Designing a minibinder against a halobacterial Activator of Hsp90 ATPase homologue

The target is the Activator of Hsp90 ATPase homologue 1/2-like C-terminal domain-containing protein from Halobacteria.

Target sequence: MTDDNSGRELTINSEQNDSRSVTVSRIIEASPERVYEAFLDPDELAQWLPPTGFSAEVHHLEPEEGGTYRMTFTGETEEFAEYGSTFGGTYLELVPGERIVYTDEFETDDPEMAGETTVTVTFESVSEGTEVIVRHEGFPEAVPPSDANEGWIDSLENLADIVQEAEL

Starting minibinder sequence: SEERRRREELFLELGRRFYEIMKERERRVEEEGGSEEALEEIRRIKERFGRYLPPYIAYGGMSHFIEKVEELLREIQ

Predicted starting complex, target first:
């Protein structure tokens, strides 16, 4: 969903830093605490994070420093049903309403998809709501950073749709 | 955005086209007696298609998938 139904200026920022990282930001019309919760609630995460054509099953999510998460995205229709990916990671830092730092890694035998990435999410209170800033670093060889940039822009648009409807 | 929606439609259409081409090839091979060489070719093509999906599944973004699958479809059509 686009931002064309808002009477406020909405800002989407993205940039590609160095060869294997991206930074994306979006202003979302909800409190920092509300947006923070949507990153750590398995049911909400499953609604906004998966890309088009895929649905999520969150196997577990332990929202505490040192806790882990694991989830699988699977194709929703016949043409994609044979395809899915499982991934998980560890929460390195959790500061409610301010910051989440976590790792992410595919369960894969493909060396081009192997390796741990790190996501840093900050939530900054602004007059319009919250500026959500995502920095994602360490993409595997097979992942074009420009595609990850597109993916985060799309996922943050989905996130905005669910949190703005639910709160204010 | 309309641009996002148009790209999503293309992404989904390319997935459908690939799926239908593979189903038709599998049907023909089965009707012709199940040649091991023909089945292995289908498997290799499906593996190529499948390698384009994990980056999309995990990280989103349709541009790489669209480019690679359009290229693949030109090769196998």
């Amino acid at each position: 969903m686009t931002d064309d139904n808002s009477g406020r200026e909405l800002t989407i920022n993205s940039e590609q830093n160095d060869s294997r990282s991206v930074t994306v930001s979006r202003i979302i019309e909800a409190s920092p605490e509300r947006v923070y919760e949507a990153f750590l609630d398995p049911d909400e995460l499953a609604q906004w994070l998966p890309p088009t054509g895929f649905s999520a099953e969150v196997h577990h999510l332990e929202p505490e420093e040192g806790g882990t998460y694991r989830m699988t995205f699977t194709g929703e229709t016949e043409e994609f049903a044979e395809y899915g990916s499982t991934f998980g990671g560890t929460y390195l830092e959790l500061v409610p309403g301010e910051r989440i730092v976590y790792t992410d890694e595919f369960e894969t035998d493909d060396p081009e998809m192997a390796g741990e990435t790190t996501v840093t999410v900050t939530f900054e209170s602004v007059s319009e709501g919250t500026e959500v800033i995502v920095r994602h670093e360490g993409f595997p060889e097979a992942v074009p950073p420009s595609d990850a940039n597109e993916g985060w822009i799309d996922s943050l648009e989905n996130l905005a749709d669910i949190v703005q409807e639910a709160e204010l | 955005s309309e641009e996002r929606r148009r790209r999503e439609e293309l992404f989904l259409e390319l997935g459908r086209r690939f799926y239908e081409i593979m189903k038709e090839r599998e049907r023909r091979v089965e009707e012709e007696g199940g040649s091991e060489e023909a089945l292995e070719e289908i498997r290799r093509i499906k593996e190529r298609f499948g390698r384009y999906l994990p980056p999309y599944i995990a990280y989103g973004g349709m541009s790489h998938f669209i480019e690679k699958v359009e290229e693949l479809l030109r090769e196998i059509q």

All structures and outcomes described here are computed predictions, and none has been tested by experiment.

1. The edit F11K replaces a phenylalanine in the binder's first helix that rests against target F80. The change decreases predicted affinity, so the starting design remains the incumbent, the best so far. The lysine hydrogen bonds to the backbone of target T52, but the binder shifts, and its P54 and P55 lose touch with target M113. A flexible, charged side chain is probably a poor substitute for one aromatic ring lying against another.

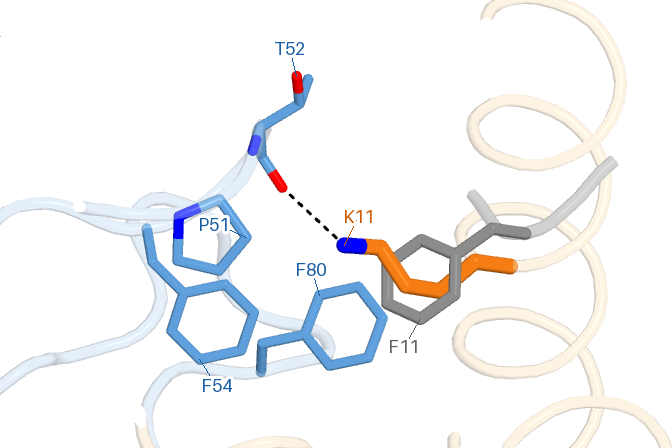
F11K with target T52, F54 and F80, showing the old side chain in gray, the new one in orange and target residues in blue. In every panel, a dashed line is a polar contact in that particular model; the text counts only contacts that most of the models share.

2. Y56L, in the second helix, replaces a tyrosine that lies against target P51 and F54 and hydrogen bonds to the backbone of target T52. The predicted binding call is no change, and the incumbent stays. The leucine finds no lasting partner. New contacts from binder R7 and S63 to target E150 may compensate, or the tyrosine may contribute less than its contacts suggest.

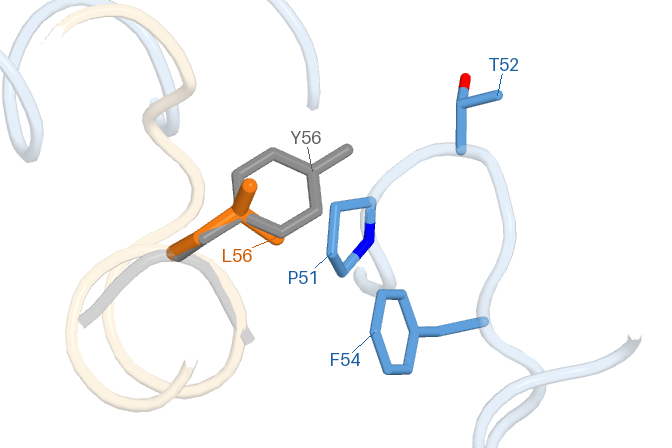
Y56L beside target P51, T52 and F54.

3. I57R puts a charge in the second helix, where isoleucine nestles among target F54, F73, G84 and S85. Benchmarked against the incumbent, the variant ranks about equally for predicted binding and is not kept. The arginine only grazes target F73. The binder repositions, bringing its L12 against target T52 and F80, which may offset the lost packing.

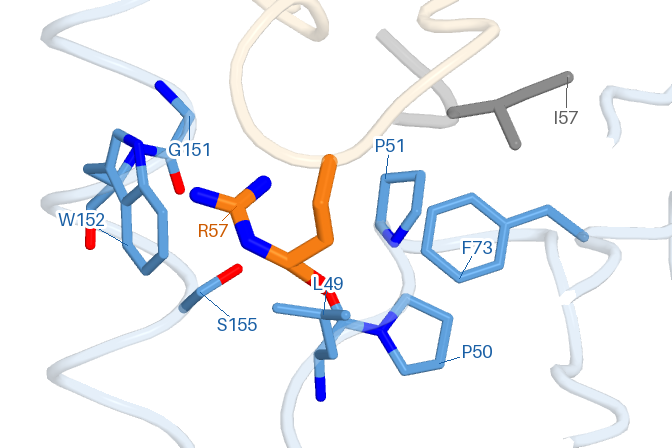
I57R with target P51, F73 and W152, the old binder overlaid on the new pose.

4. This trial combines R4L and E8T in the first helix with K46R in the second. Binder R4 forms salt bridges with target D154 and E157 and a hydrogen bond with target N158; binder E8 hydrogen bonds to target T52, and binder K46 pairs with target E82. Together, the edits sharply decrease predicted affinity and are dropped. The new arginine preserves its salt bridge, but the leucine merely leans on target E150 and D154, the threonine has no stable contact, and the binder moves. Lost charge pairing at position 4 is a plausible cause, though the trial does not isolate it.

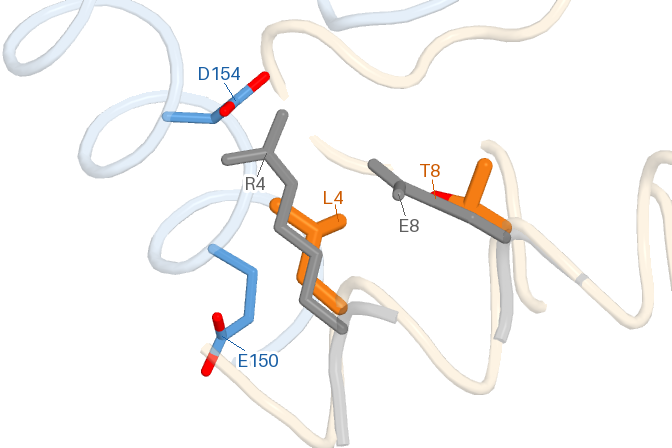
R4L and E8T with target E150 and D154, the old binder overlaid on the new pose.

5. G15S adds a small side chain to the first helix, where glycine scarcely reaches target E79 and F80. The predicted binding call is a gain, and this variant becomes the incumbent. The serine settles against target F80, and binder F11 picks up target T52. Serine probably fills a small gap, and it is also generally more at home in a helix than glycine.

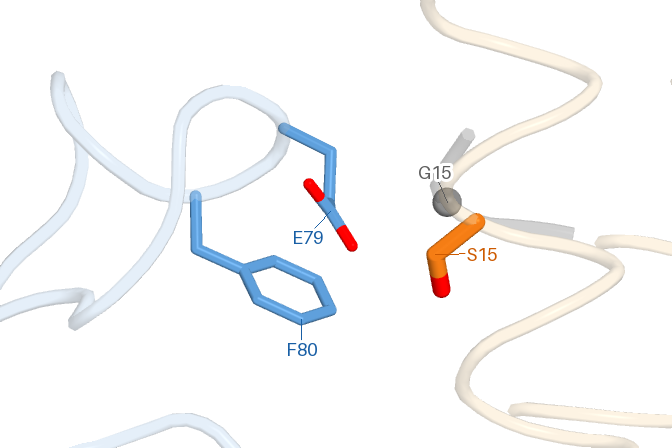
G15S beside target E79 and F80.

6. S15T, Y59R and M62Q alter one residue in each helix. The serine touches target F80, the tyrosine lies among target M113, H136, F139, P140 and V143, and the methionine's backbone hydrogen bonds to target E150. Against the incumbent, the variant ranks lower for predicted binding and is set aside. The threonine and glutamine preserve their predecessors' contacts, whereas the arginine retains only target M113 and the binder shifts. The likeliest cost is putting a charge into a largely nonpolar pocket.

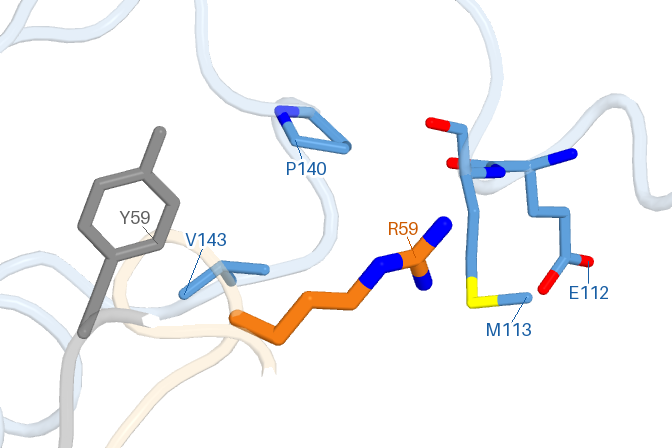
Y59R with target M113, P140 and V143, the old binder overlaid on the new pose.

7. Y19W, P54F and E70Q also span the three helices. The tyrosine lies along target E78 and E79, the proline meets target F106, and the glutamate has no regular partner. The changes decrease predicted affinity, so the incumbent stands. The tryptophan engages target E79 and Y83, and the phenylalanine trades target F106 for S85 and M113. Elsewhere, packing against target T52, P140 and P144 is lost, suggesting that the larger rings disturb the fit.

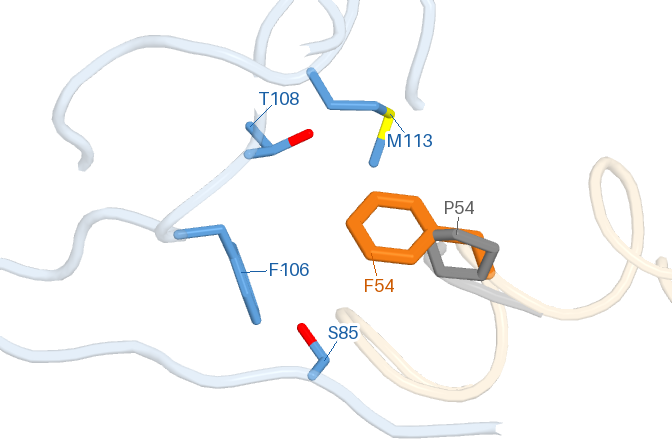
Binder edit P54F among target S85, F106 and M113.

8. H64Y, in the third helix, replaces a histidine that touches target P144 and D147 and hydrogen bonds to the latter. The predicted binding call is a loss, and the histidine stays. The tyrosine still meets target P144, but bonds to target D147 through the binder's backbone instead. The smaller histidine probably places its hydrogen bond donor better for this aspartate.

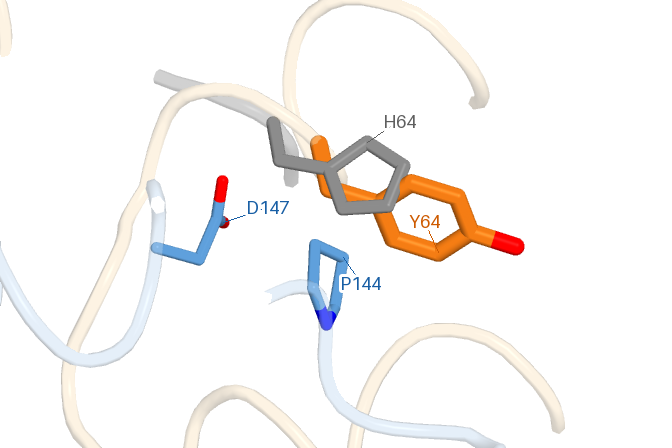
H64Y beside target P144 and D147.

9. R4Y, E8D and K46F come together. The arginine engages target D154, E157 and N158, the glutamate bonds to target T52, and the lysine, in this incumbent, only brushes target Y83. The variant ranks far below the incumbent for predicted binding and is discarded. The aspartate keeps the bond to target T52, and the phenylalanine's backbone bonds to target Y83. The tyrosine rests on target I153 and E157 but cannot form salt bridges, which again suggests that the charge at position 4 matters.

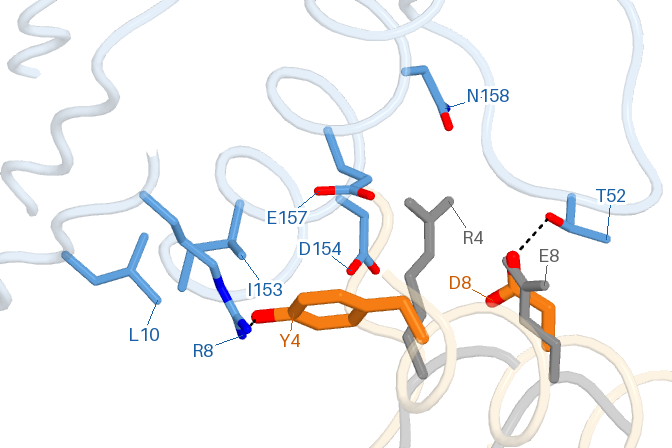
R4Y and E8D with target T52, I153, D154 and E157.

10. S1E changes the binder's first residue, whose backbone hydrogen bonds to target E157. The edit leaves predicted affinity essentially unaltered and is not carried forward. The bond disappears, and the glutamate sits near the like charge of target E157. A chain end is often mobile and exposed to water, which may soften both costs.

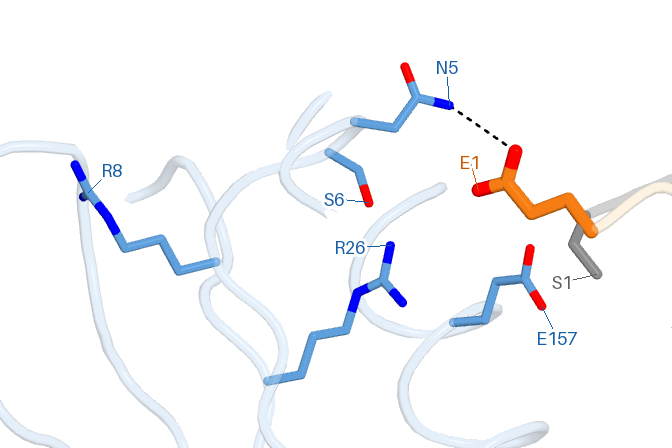
S1E with target R8, R26 and E157.

11. S15G, P54F and Y56S replace the serine on target F80, the proline on target F106, and the tyrosine on target P51, T52 and F54. The predicted binding call is no change, so the incumbent remains. The glycine and the new serine make only glancing contact, while the phenylalanine spans target S85, F106 and M113. Its broader packing may balance what the smaller residues give up, since a neutral combination can conceal opposing effects.

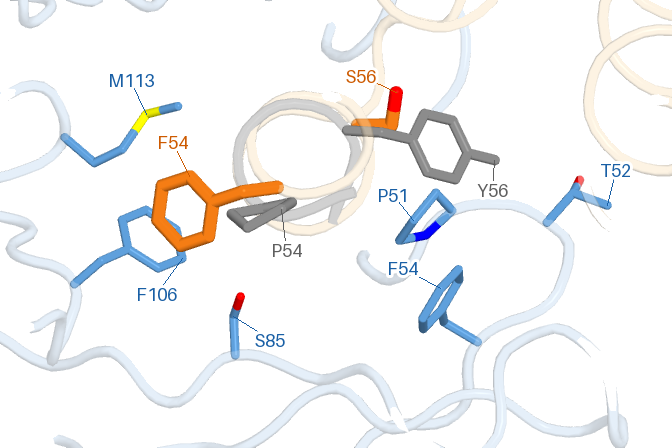
Binder edits P54F and Y56S with target P51, F54, S85, F106 and M113.

12. R5E and R7K in the first helix accompany G61L in the loop before the third. Binder R5 has no persistent contact, binder R7 skims target E150, and binder G61 shares a backbone hydrogen bond with target D147. Benchmarked against the incumbent, the variant ranks far lower for predicted binding and is dropped. The lysine gains a salt bridge with target E150 and the leucine meets target V143 and D147, but hydrogen bonds from binder positions 1, 4, 61 and 64 are lost. Loop crowding or added negative charge near an acidic surface could be responsible; the trial cannot separate them.

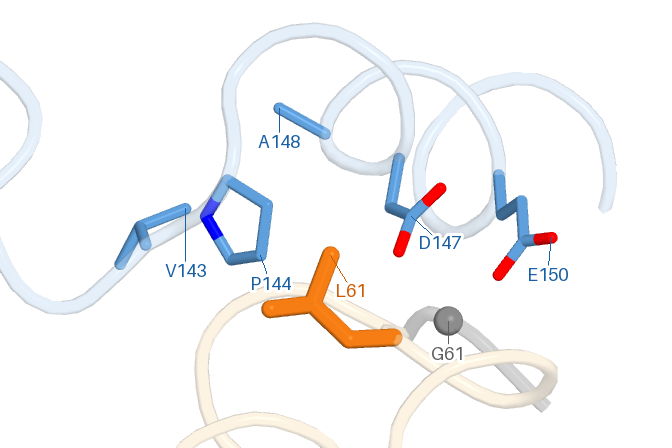
G61L with target V143, P144 and D147.

13. R7Y, R16I and Y59F replace two first-helix arginines that lightly touch target E150 and E79, respectively, and the tyrosine in the pocket around target F139. The changes decrease predicted affinity and are not kept. The new tyrosine finds no stable partner, and the isoleucine rests on target E79. The phenylalanine stays in the pocket, gaining target A148 but losing M113 and P140. Either the missing hydroxyl or the reduced positive charge may explain the result.

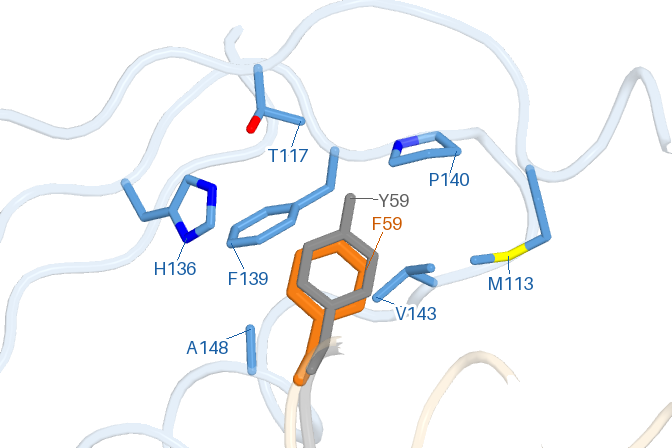
Y59F among target M113, H136, F139, P140, V143 and A148.

14. P54K, P55M and G61V replace two second-helix prolines, which touch target F106 and M113 respectively, and the loop glycine bonded to the backbone of target D147. The predicted binding call is a gain, making this the incumbent. The lysine keeps contact with target F106, the methionine reaches target A142 and V143, and the valine fits against target P144, D147 and A148. Binder G60 also gains a backbone hydrogen bond with target G151. Added nonpolar packing probably helps, although no single edit can be credited.

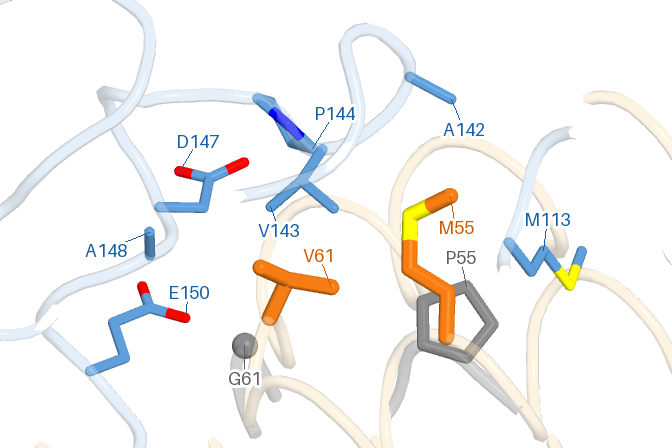
G61V and P55M with target A142, V143, P144, D147 and A148.

15. I57W replaces the isoleucine now seated against target F54, F73 and S85. Compared with the incumbent, the variant ranks far lower for predicted binding, and the isoleucine stays. The tryptophan spreads across target P51, F54, G84, S85 and F106 but leaves target F73, while binder Y56 loses target F54. These contacts alone do not explain so large a drop. Since flexible arginine is tolerated in trial 3, on an earlier incumbent, the difficulty may be rigid bulk.

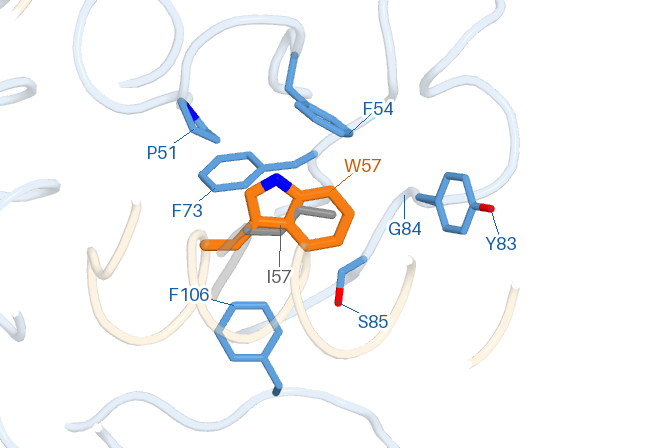
I57W among target P51, F54, F73, S85 and F106.

16. R4Y alone replaces the arginine that pairs with target D154 and E157 and hydrogen bonds to target N158. The change decreases predicted affinity, and the incumbent holds. The tyrosine simply lies against target D154, and binder R7 moves its salt bridge from target D154 to E150. This single edit supports the inference from trials 4 and 9 that the acidic patch prefers a positive partner at position 4.

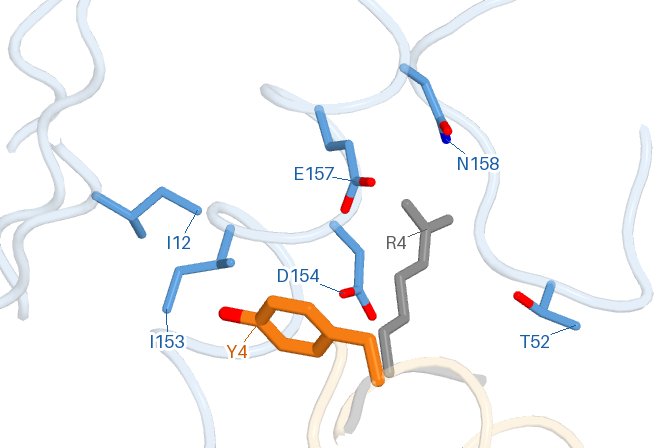
R4Y with target D154, E157 and N158.

The best design overall comes from trial 14 and carries G15S, P54K, P55M and G61V. It ranks above the start for predicted binding, and its interface is modelled with confidence.

Final sequence: SEERRRREELFLELSRRFYEIMKERERRVEEEGGSEEALEEIRRIKERFGRYLKMYIAYGVMSHFIEKVEELLREIQ

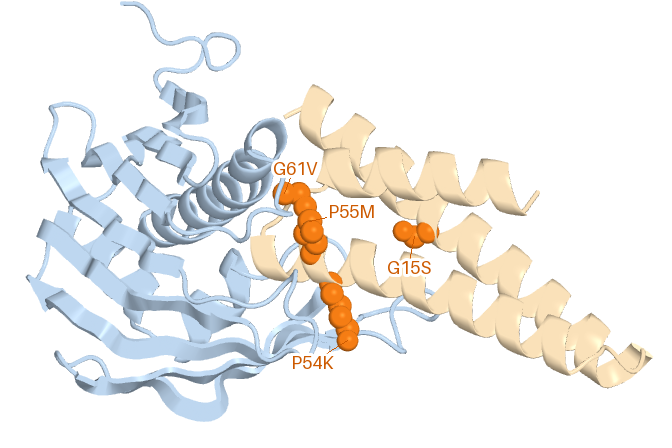
The final complex, with the target in pale blue, the binder in pale orange and side chains that differ from the start as orange spheres.

The predictions favor a binder that offers charge and hydrogen bonds to the target's acidic helix: arginine at position 4 for target D154 and E157, and histidine at 64 for target D147. The nonpolar surfaces appear to suit phenylalanine at 11 and a small serine at 15 against target F80, with tyrosine at 59 against target F139, P140 and V143. Lysine at 54, methionine at 55 and valine at 61 are favored as a set, covering target F106 and the stretch from A142 to A148.

Binder positions 1 and 56 seem more forgiving, and 57 accepts isoleucine or arginine. The predictions argue against tyrosine at 4 or 64, lysine at 11 and especially tryptophan at 57. Less certainly, because those edits come in combinations, they also discourage replacing binder Y59 or placing leucine at 4 or 61.